User: A histidine on a short helical turn of cystatin-B, a cysteine protease inhibitor, sits among aromatic side chains from this nanobody.

Target: MMCGGSSATQPATAETQAIADQVKPQLEEQENKKYTIFKAVEFRSQVVAGTNYFIKVQVDDDEFVHIRVFQSLPHENKPLALSSYQTHKARHDELAYF

Starting nanobody: QVQLQESGGGLVQAGGSLRLSCAASGSIYLIIYMGWYRQAPGKEREFVAGITENGKTYYADSVKGRFTISRDNAKNTVYLQMNSLKPEDTAVYYCAVFALRIIGPGGGLGIAKTYWGQGTQVTVSS

Predicted complex (target, then binder):
Amino acid sequence: MMCGGSSATQPATAETQAIADQVKPQLEEQENKKYTIFKAVEFRSQVVAGTNYFIKVQVDDDEFVHIRVFQSLPHENKPLALSSYQTHKARHDELAYF
Amino acid sequence: QVQLQESGGGLVQAGGSLRLSCAASGSIYLIIYMGWYRQAPGKEREFVAGITENGKTYYADSVKGRFTISRDNAKNTVYLQMNSLKPEDTAVYYCAVFALRIIGPGGGLGIAKTYWGQGTQVTVSS
């Protein structure tokens, strides 16, 4: 259900994983680290002249990161962008907007 | 599935006007953006005009002042009013819809994707 242009948290799909994989190098550069585990587990979306995706990504057995990925409007022809993230998240930390 | 139905193309003399329409239907949750692209023979497809769900408009420089985009959210329909047409406006015009659709039995949403119409021919004679 979208409320104010935002969805509830949903299980990740293969499409969600593809989005995460596209911004993985940006996160690795910002954190100066390589992730051998990078599994999208759930996501939310938000419409903002384009679309923000908030994705919970598992990066170790009990370690998660939350990433915000921006998808611009079609005519802008821009790649997906990692616009913000939160590290050291737990499995059951709520996927909030940030 | 999302279906797009374009209409309004045809043959017109230079200086004339045409109005294109595109109606979207199917398992759509929210249409974020609707727009028009065109492709002339031997050229790449190019952006013409677009409009967001809250009414913000975007135009290619080549059509500003001559073309007007609008949408009817109740009908999921976008319109392109094309005035002062020139022979260089001759192209196949494609409707583009950027939308979130419903993908699962629980009402889950997919990622936003662009859906394309089949195209409508606009021919402007000199």

How do they meet?

Expert: Every structure and binding outcome here is computed, not measured. Numbering is sequential along each chain, with no antibody scheme.

That histidine is the target's His75, surrounded by the binder's Tyr33, Tyr37, Phe47 and Tyr58. The binder's CDR1 also rests on target Val47, while CDR3 reaches the target's N-terminal loop, helix residues Glu15 and Ile19, and strand residue Tyr53. Each variant is compared with the template, the best design so far.

User: Is the Tyr58Arg+Leu100Met+Ile111Thr variant predicted to bind more strongly?

Expert: No, it is predicted to bind far more weakly. In the template, binder Tyr58 lies against target Leu73 and His75, Leu100 against target Met2, and Ile111 against target Glu15, Ile19 and Tyr53. The variant cannot be placed reliably, and no single change can be blamed.

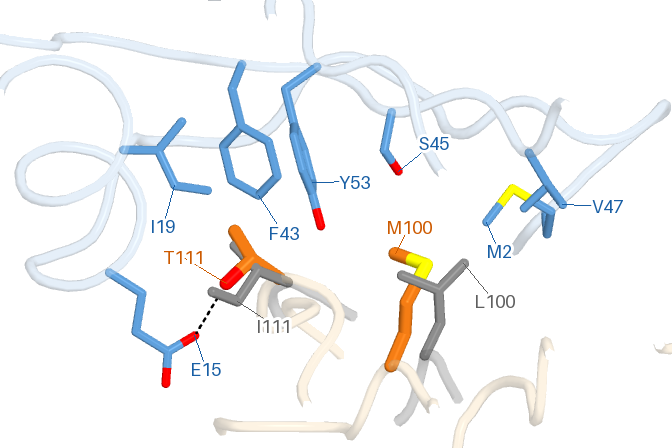
Ile111Thr and Leu100Met near target Met2, Glu15, Ile19 and Tyr53, with old side chains gray, new ones orange and target residues blue. Each close-up shows one of several predicted models, with close polar atoms joined by dashes; the text follows the consensus of the predictions, so the two can differ.

User: Does Ile111Gly still hold onto the target as well as before?

Expert: No, its modelled hold is much poorer. This CDR3 position loses its packing against target Glu15, Ile19 and Tyr53, making only a backbone hydrogen bond to Glu15. Gains elsewhere, including a salt bridge from binder Arg101 to Glu15, apparently cannot replace a buried hydrophobic side chain.

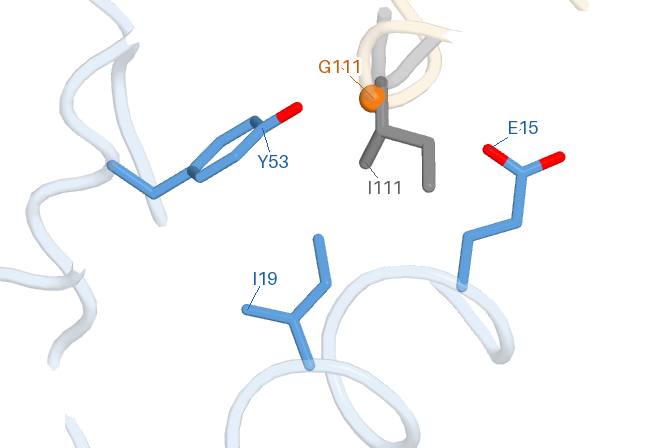
Ile111Gly beside target Glu15, Ile19 and Tyr53.

User: Is binding increased, decreased or unchanged by Asn54Asp+Leu100Arg+Ile111Pro?

Expert: Greatly decreased, in the prediction. Binder Asn54 in CDR2 has no lasting contact, but the other changes put charge where leucine meets target Met2, and proline where isoleucine meets the target's helix. Either could hurt, though no dependable arrangement emerges to show how.

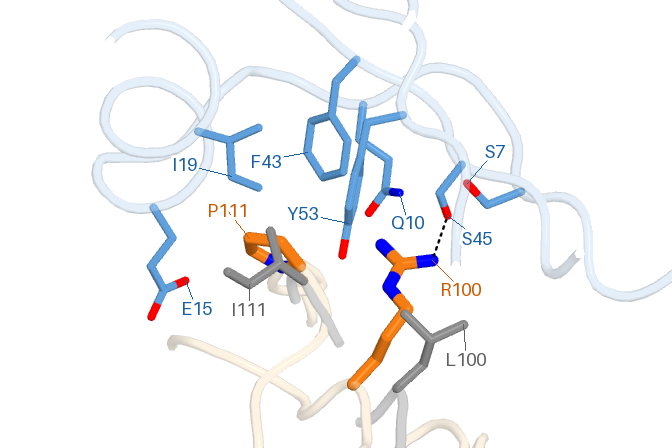
Ile111Pro and Leu100Arg near target Gln10, Glu15, Ile19 and Tyr53.

User: In which direction does Ile111Tyr push binding?

Expert: Downward, as computed. Tyrosine still contacts target Glu15, Ile19 and Tyr53, but binder Lys113 loses its salt bridge to Glu15. The larger ring may preserve packing, unlike glycine, while displacing the neighbouring loop.

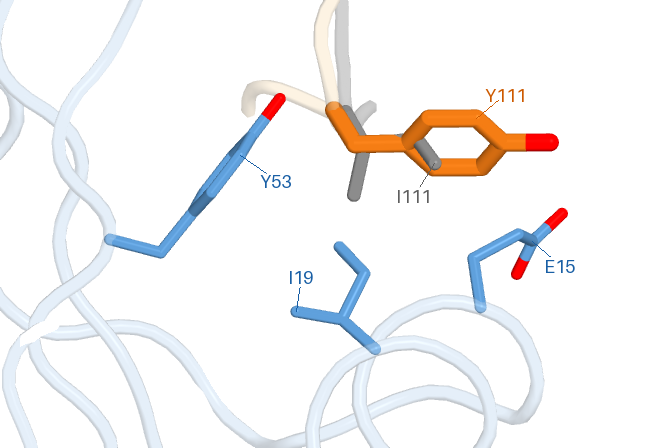
Ile111Tyr beside target Glu15, Ile19 and Tyr53.

User: Is Phe98Leu predicted to bind more strongly?

Expert: Yes, stronger binding is predicted. Phenylalanine at this CDR3 position touches target Gln71 and Pro74, whereas leucine keeps only Pro74. The contacts alone don't explain the gain, though a smaller hydrophobic group may fit more easily. This variant becomes the template.

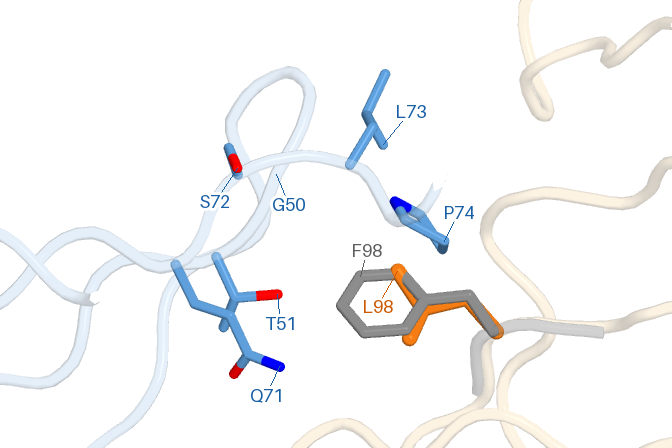
Phe98Leu near target Gln71, Leu73 and Pro74.

User: Does Thr52Asn+Leu100Trp+Ile111Leu hold on as well as that template?

Expert: No, it is expected to hold on far less well. In the template, binder Thr52 grazes target Leu73, Leu100 skims target Ser45, Val47 and Thr51, and Ile111 now nestles among target Ile19, Phe43 and Tyr53. The variant has no trustworthy placement. Tryptophan may crowd the target's strands, but its effect isn't isolated.

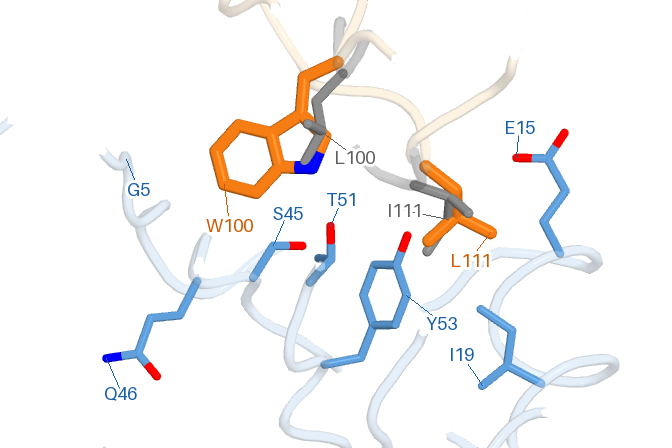
Ile111Leu and Leu100Trp near target Ile19, Ser45, Thr51 and Tyr53.

User: How would you classify the effect of Tyr33Thr?

Expert: Predicted binding is sharply decreased. The CDR1 tyrosine covers target Leu73, Pro74 and His75 and hydrogen-bonds to that histidine. With threonine, the complex becomes uncertain, probably because so short a side chain cannot supply the ring's surface or reach.

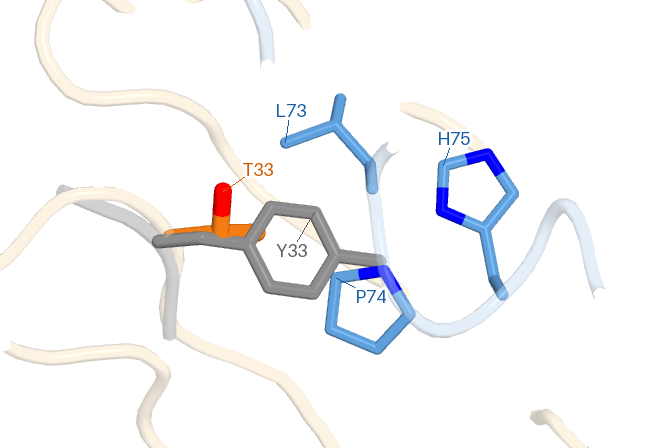
Tyr33Thr, laid onto the earlier design's pose, beside target Leu73, Pro74 and His75.

User: Which way does Asn54Asp+Gly108Thr push binding?

Expert: Downward, in the prediction. Binder position 54 still has no stable partner. Gly108 in CDR3 brushes target Ser7, Ala8 and Gln10, and threonine brushes only Gln10. Neighbouring Leu109 loses its packing on target Ser7 and its backbone hydrogen bonds to Ser7 and Ser45. That seems to outweigh gains such as binder Thr52 settling against target Leu73.

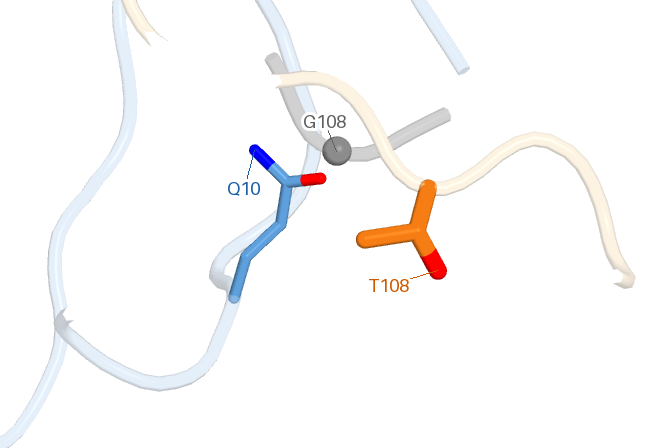
Gly108Thr beside target Gln10, with the old binder laid onto the new pose.

User: Is Ile28Lys+Thr52Ile+Gly107Asn expected to bind more strongly?

Expert: Yes, its computed binding is stronger. In CDR2, Ile52 turns a glancing contact with target Leu73 into proper packing, a plausible hydrophobic gain. Binder position 28 remains without a steady contact, and position 107 shifts its light touch from target Ser7 and Ala8 to Met2 and Ser7. Credit cannot be separated, and all three changes join the template.

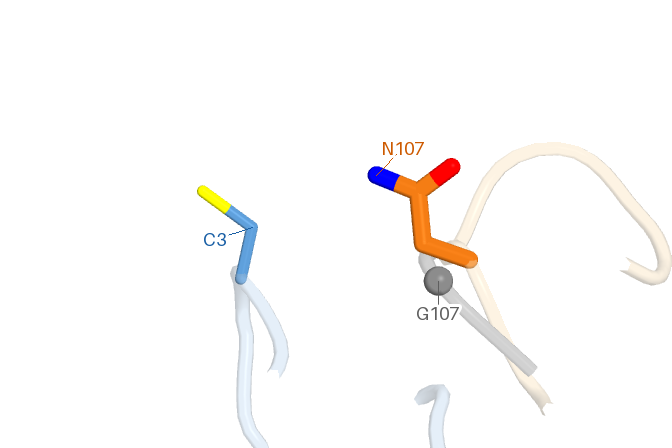
Gly107Asn near target Cys3.

User: Does Tyr58Lys keep the same hold?

Expert: No, it is predicted to hold on less well. Lysine at this CDR2 position still meets target His75 but gives up Leu73, and binder Leu109 leaves target Met2. A flexible, charged chain probably covers this patch less well than a ring.

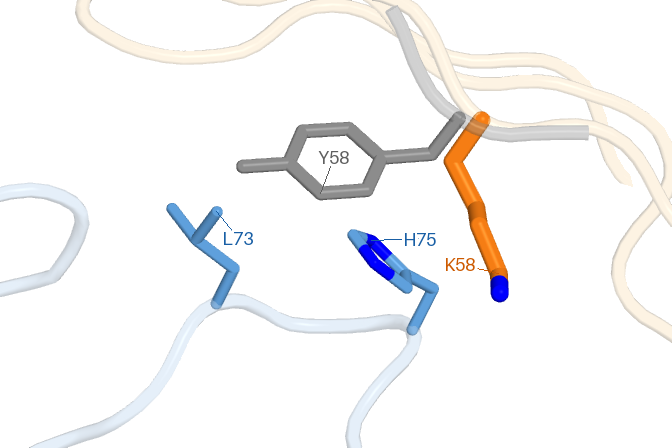
Tyr58Lys beside target Leu73 and His75.

User: Does Ile52Met+Leu100Tyr+Gly110Asn leave binding increased, decreased or unchanged?

Expert: Greatly decreased, as modelled. The changes replace binder Ile52 against target Leu73, Leu100 beside the target's strands, and Gly110, whose backbone hydrogen-bonds to target Ser45. Extra bulk may obstruct CDR3's close approach, but without a reliable structure that is conjecture.

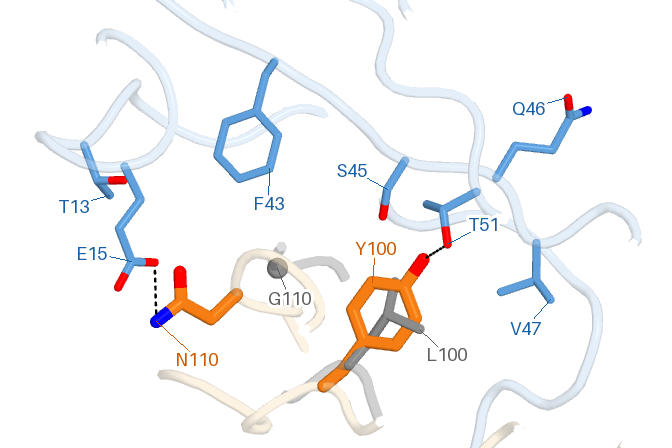
Leu100Tyr and Gly110Asn near target Phe43, Ser45, Val47 and Thr51.

User: In which direction does Tyr33Asp+Leu109Tyr move binding?

Expert: Steeply downward, by prediction, with no convincing placement. The binder loses its ring against target Leu73, Pro74 and His75, and the leucine that touches target Met2 and bonds through its backbone to Ser45. Tyr33Thr suggests that losing the ring could be enough.

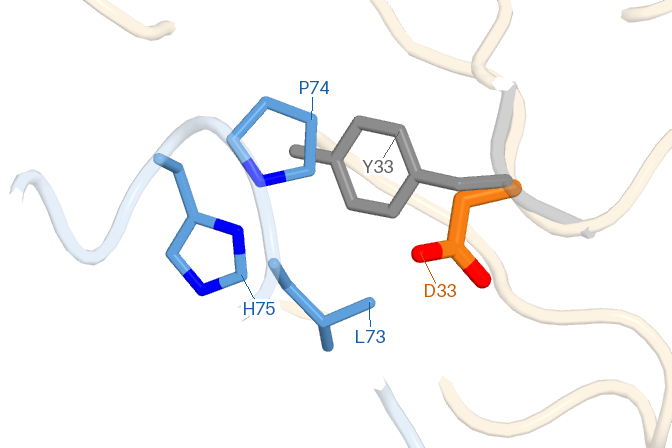
Tyr33Asp, laid onto the earlier design's pose, beside target Leu73, Pro74 and His75.

User: Is Gly108Thr alone predicted to bind more strongly?

Expert: No, weaker binding is predicted. Threonine presses against target Gln10, which glycine only skims. Binder Leu109 gains a backbone hydrogen bond to Gln10 but loses target Met2. Both variants carrying this change rearrange Leu109's contacts, suggesting that glycine's flexibility helps seat its neighbour.

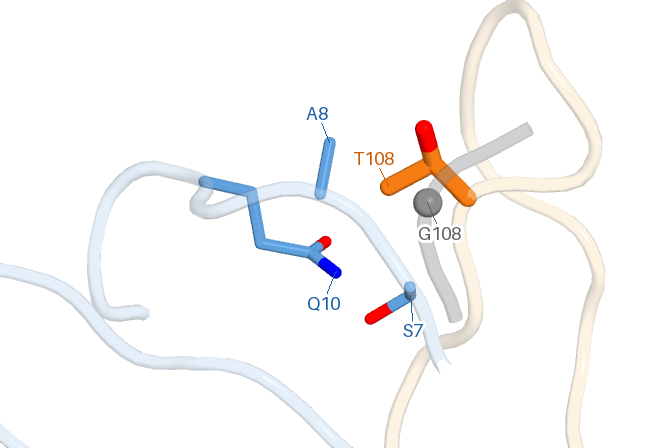
Gly108Thr beside target Ser7, Ala8 and Gln10.

User: Does Ile52Val+Glu53Lys+Leu100Tyr hold on as well as before?

Expert: No, its expected hold is far weaker. Binder Val52 retains target Leu73, position 53 still lacks a steady partner, and Tyr100 lies against target Val47 and Thr51, hydrogen-bonding to the latter. These contacts look richer than leucine's and don't explain the loss.

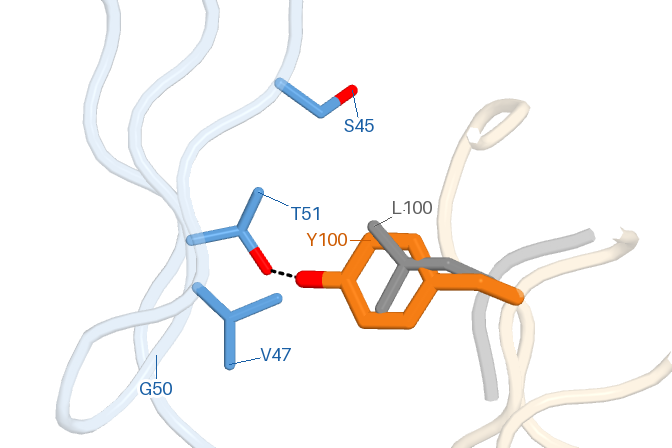
Leu100Tyr beside target Ser45, Val47, Gly50 and Thr51.

User: How would you classify the effect of Ile32Ser+Glu53Leu?

Expert: Predicted binding is increased. Ser32 in CDR1 keeps isoleucine's contact with target Val47, Leu53 in CDR2 just reaches that valine where glutamate has no steady contact, and binder Leu100 now packs against it too. A smaller residue and one less charge may together let the loops close around this hydrophobic spot. Both changes enter the template.

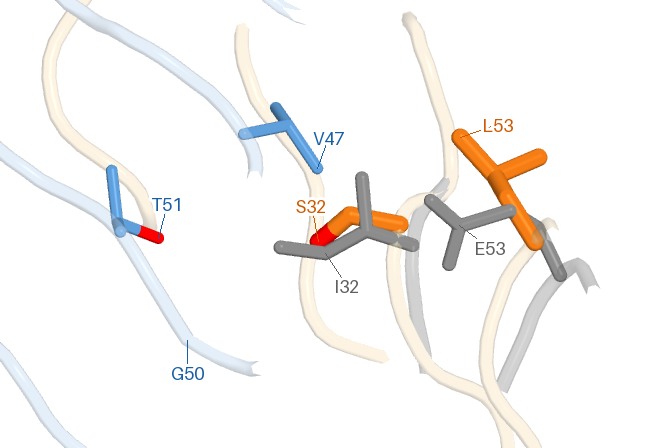
Ile32Ser and Glu53Leu near target Val47, Gly50 and Thr51.

User: Which way does Ile103His+Gly110Asn+Ile111Asp push binding?

Expert: Far downward, as computed. In the template's CDR3, Ile103 rests on target Gln10, Gly110 bonds to target Ser45, and Ile111 sits among target Ile19, Phe43 and Tyr53. The variant finds no credible position. Burying aspartate in that hydrophobic patch is probably costly, though the other changes may contribute.

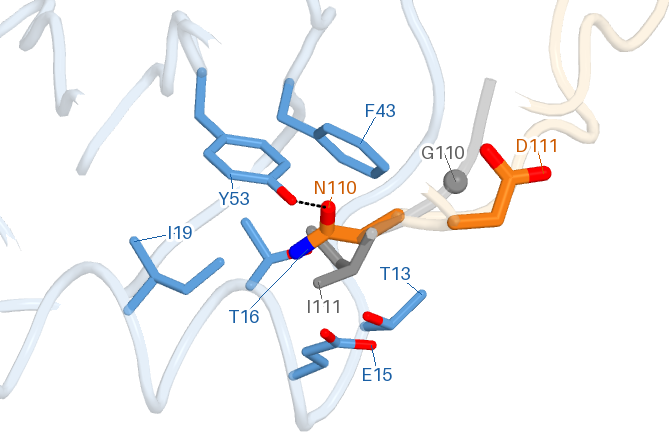
Gly110Asn and Ile111Asp near target Glu15, Ile19, Phe43 and Tyr53.

User: Which design comes out best overall?

Expert: The one carrying Ile28Lys+Ile32Ser+Thr52Ile+Glu53Leu+Phe98Leu+Gly107Asn. It is predicted to bind far better than the start, with a confidently modelled interface.

Its sequence: QVQLQESGGGLVQAGGSLRLSCAASGSKYLISYMGWYRQAPGKEREFVAGIILNGKTYYADSVKGRFTISRDNAKNTVYLQMNSLKPEDTAVYYCAVLALRIIGPGNGLGIAKTYWGQGTQVTVSS

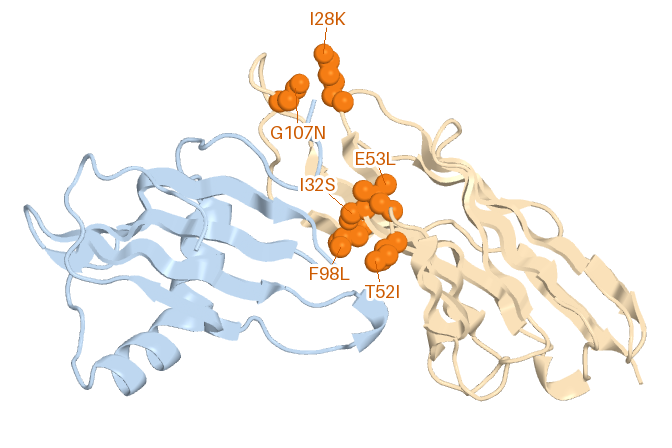
The whole final complex, with the target pale blue, the binder pale orange and side chains that differ from the start as orange spheres.

User: What does this target want from a binder?

Expert: Around target Leu73, Pro74 and His75, the predictions favor tyrosines at binder positions 33 and 58, alongside framework Tyr37 and Phe47, and leucine over phenylalanine at 98. They also favor hydrophobic Ile52 against target Ala49 and Leu73, and small Ser32 with nonpolar Leu53 near target Val47, though that evidence comes from combined changes.

In CDR3, they favor isoleucine at 111 for target Ile19, Phe43 and Tyr53, and glycine at 108. The best design also keeps backbone hydrogen bonds from Leu109 and Gly110 to target Ser45 and from Ala112 to target Tyr53, plus Lys113's salt bridge to target Glu15.

They argue against removing the binder's rings at 33 or 58, putting threonine at 108, or making 111 tiny or aromatic. Replacing Leu100 or Gly110, or making 111 polar, also looks risky, although none appears alone. Added contacts do not by themselves mean stronger predicted binding.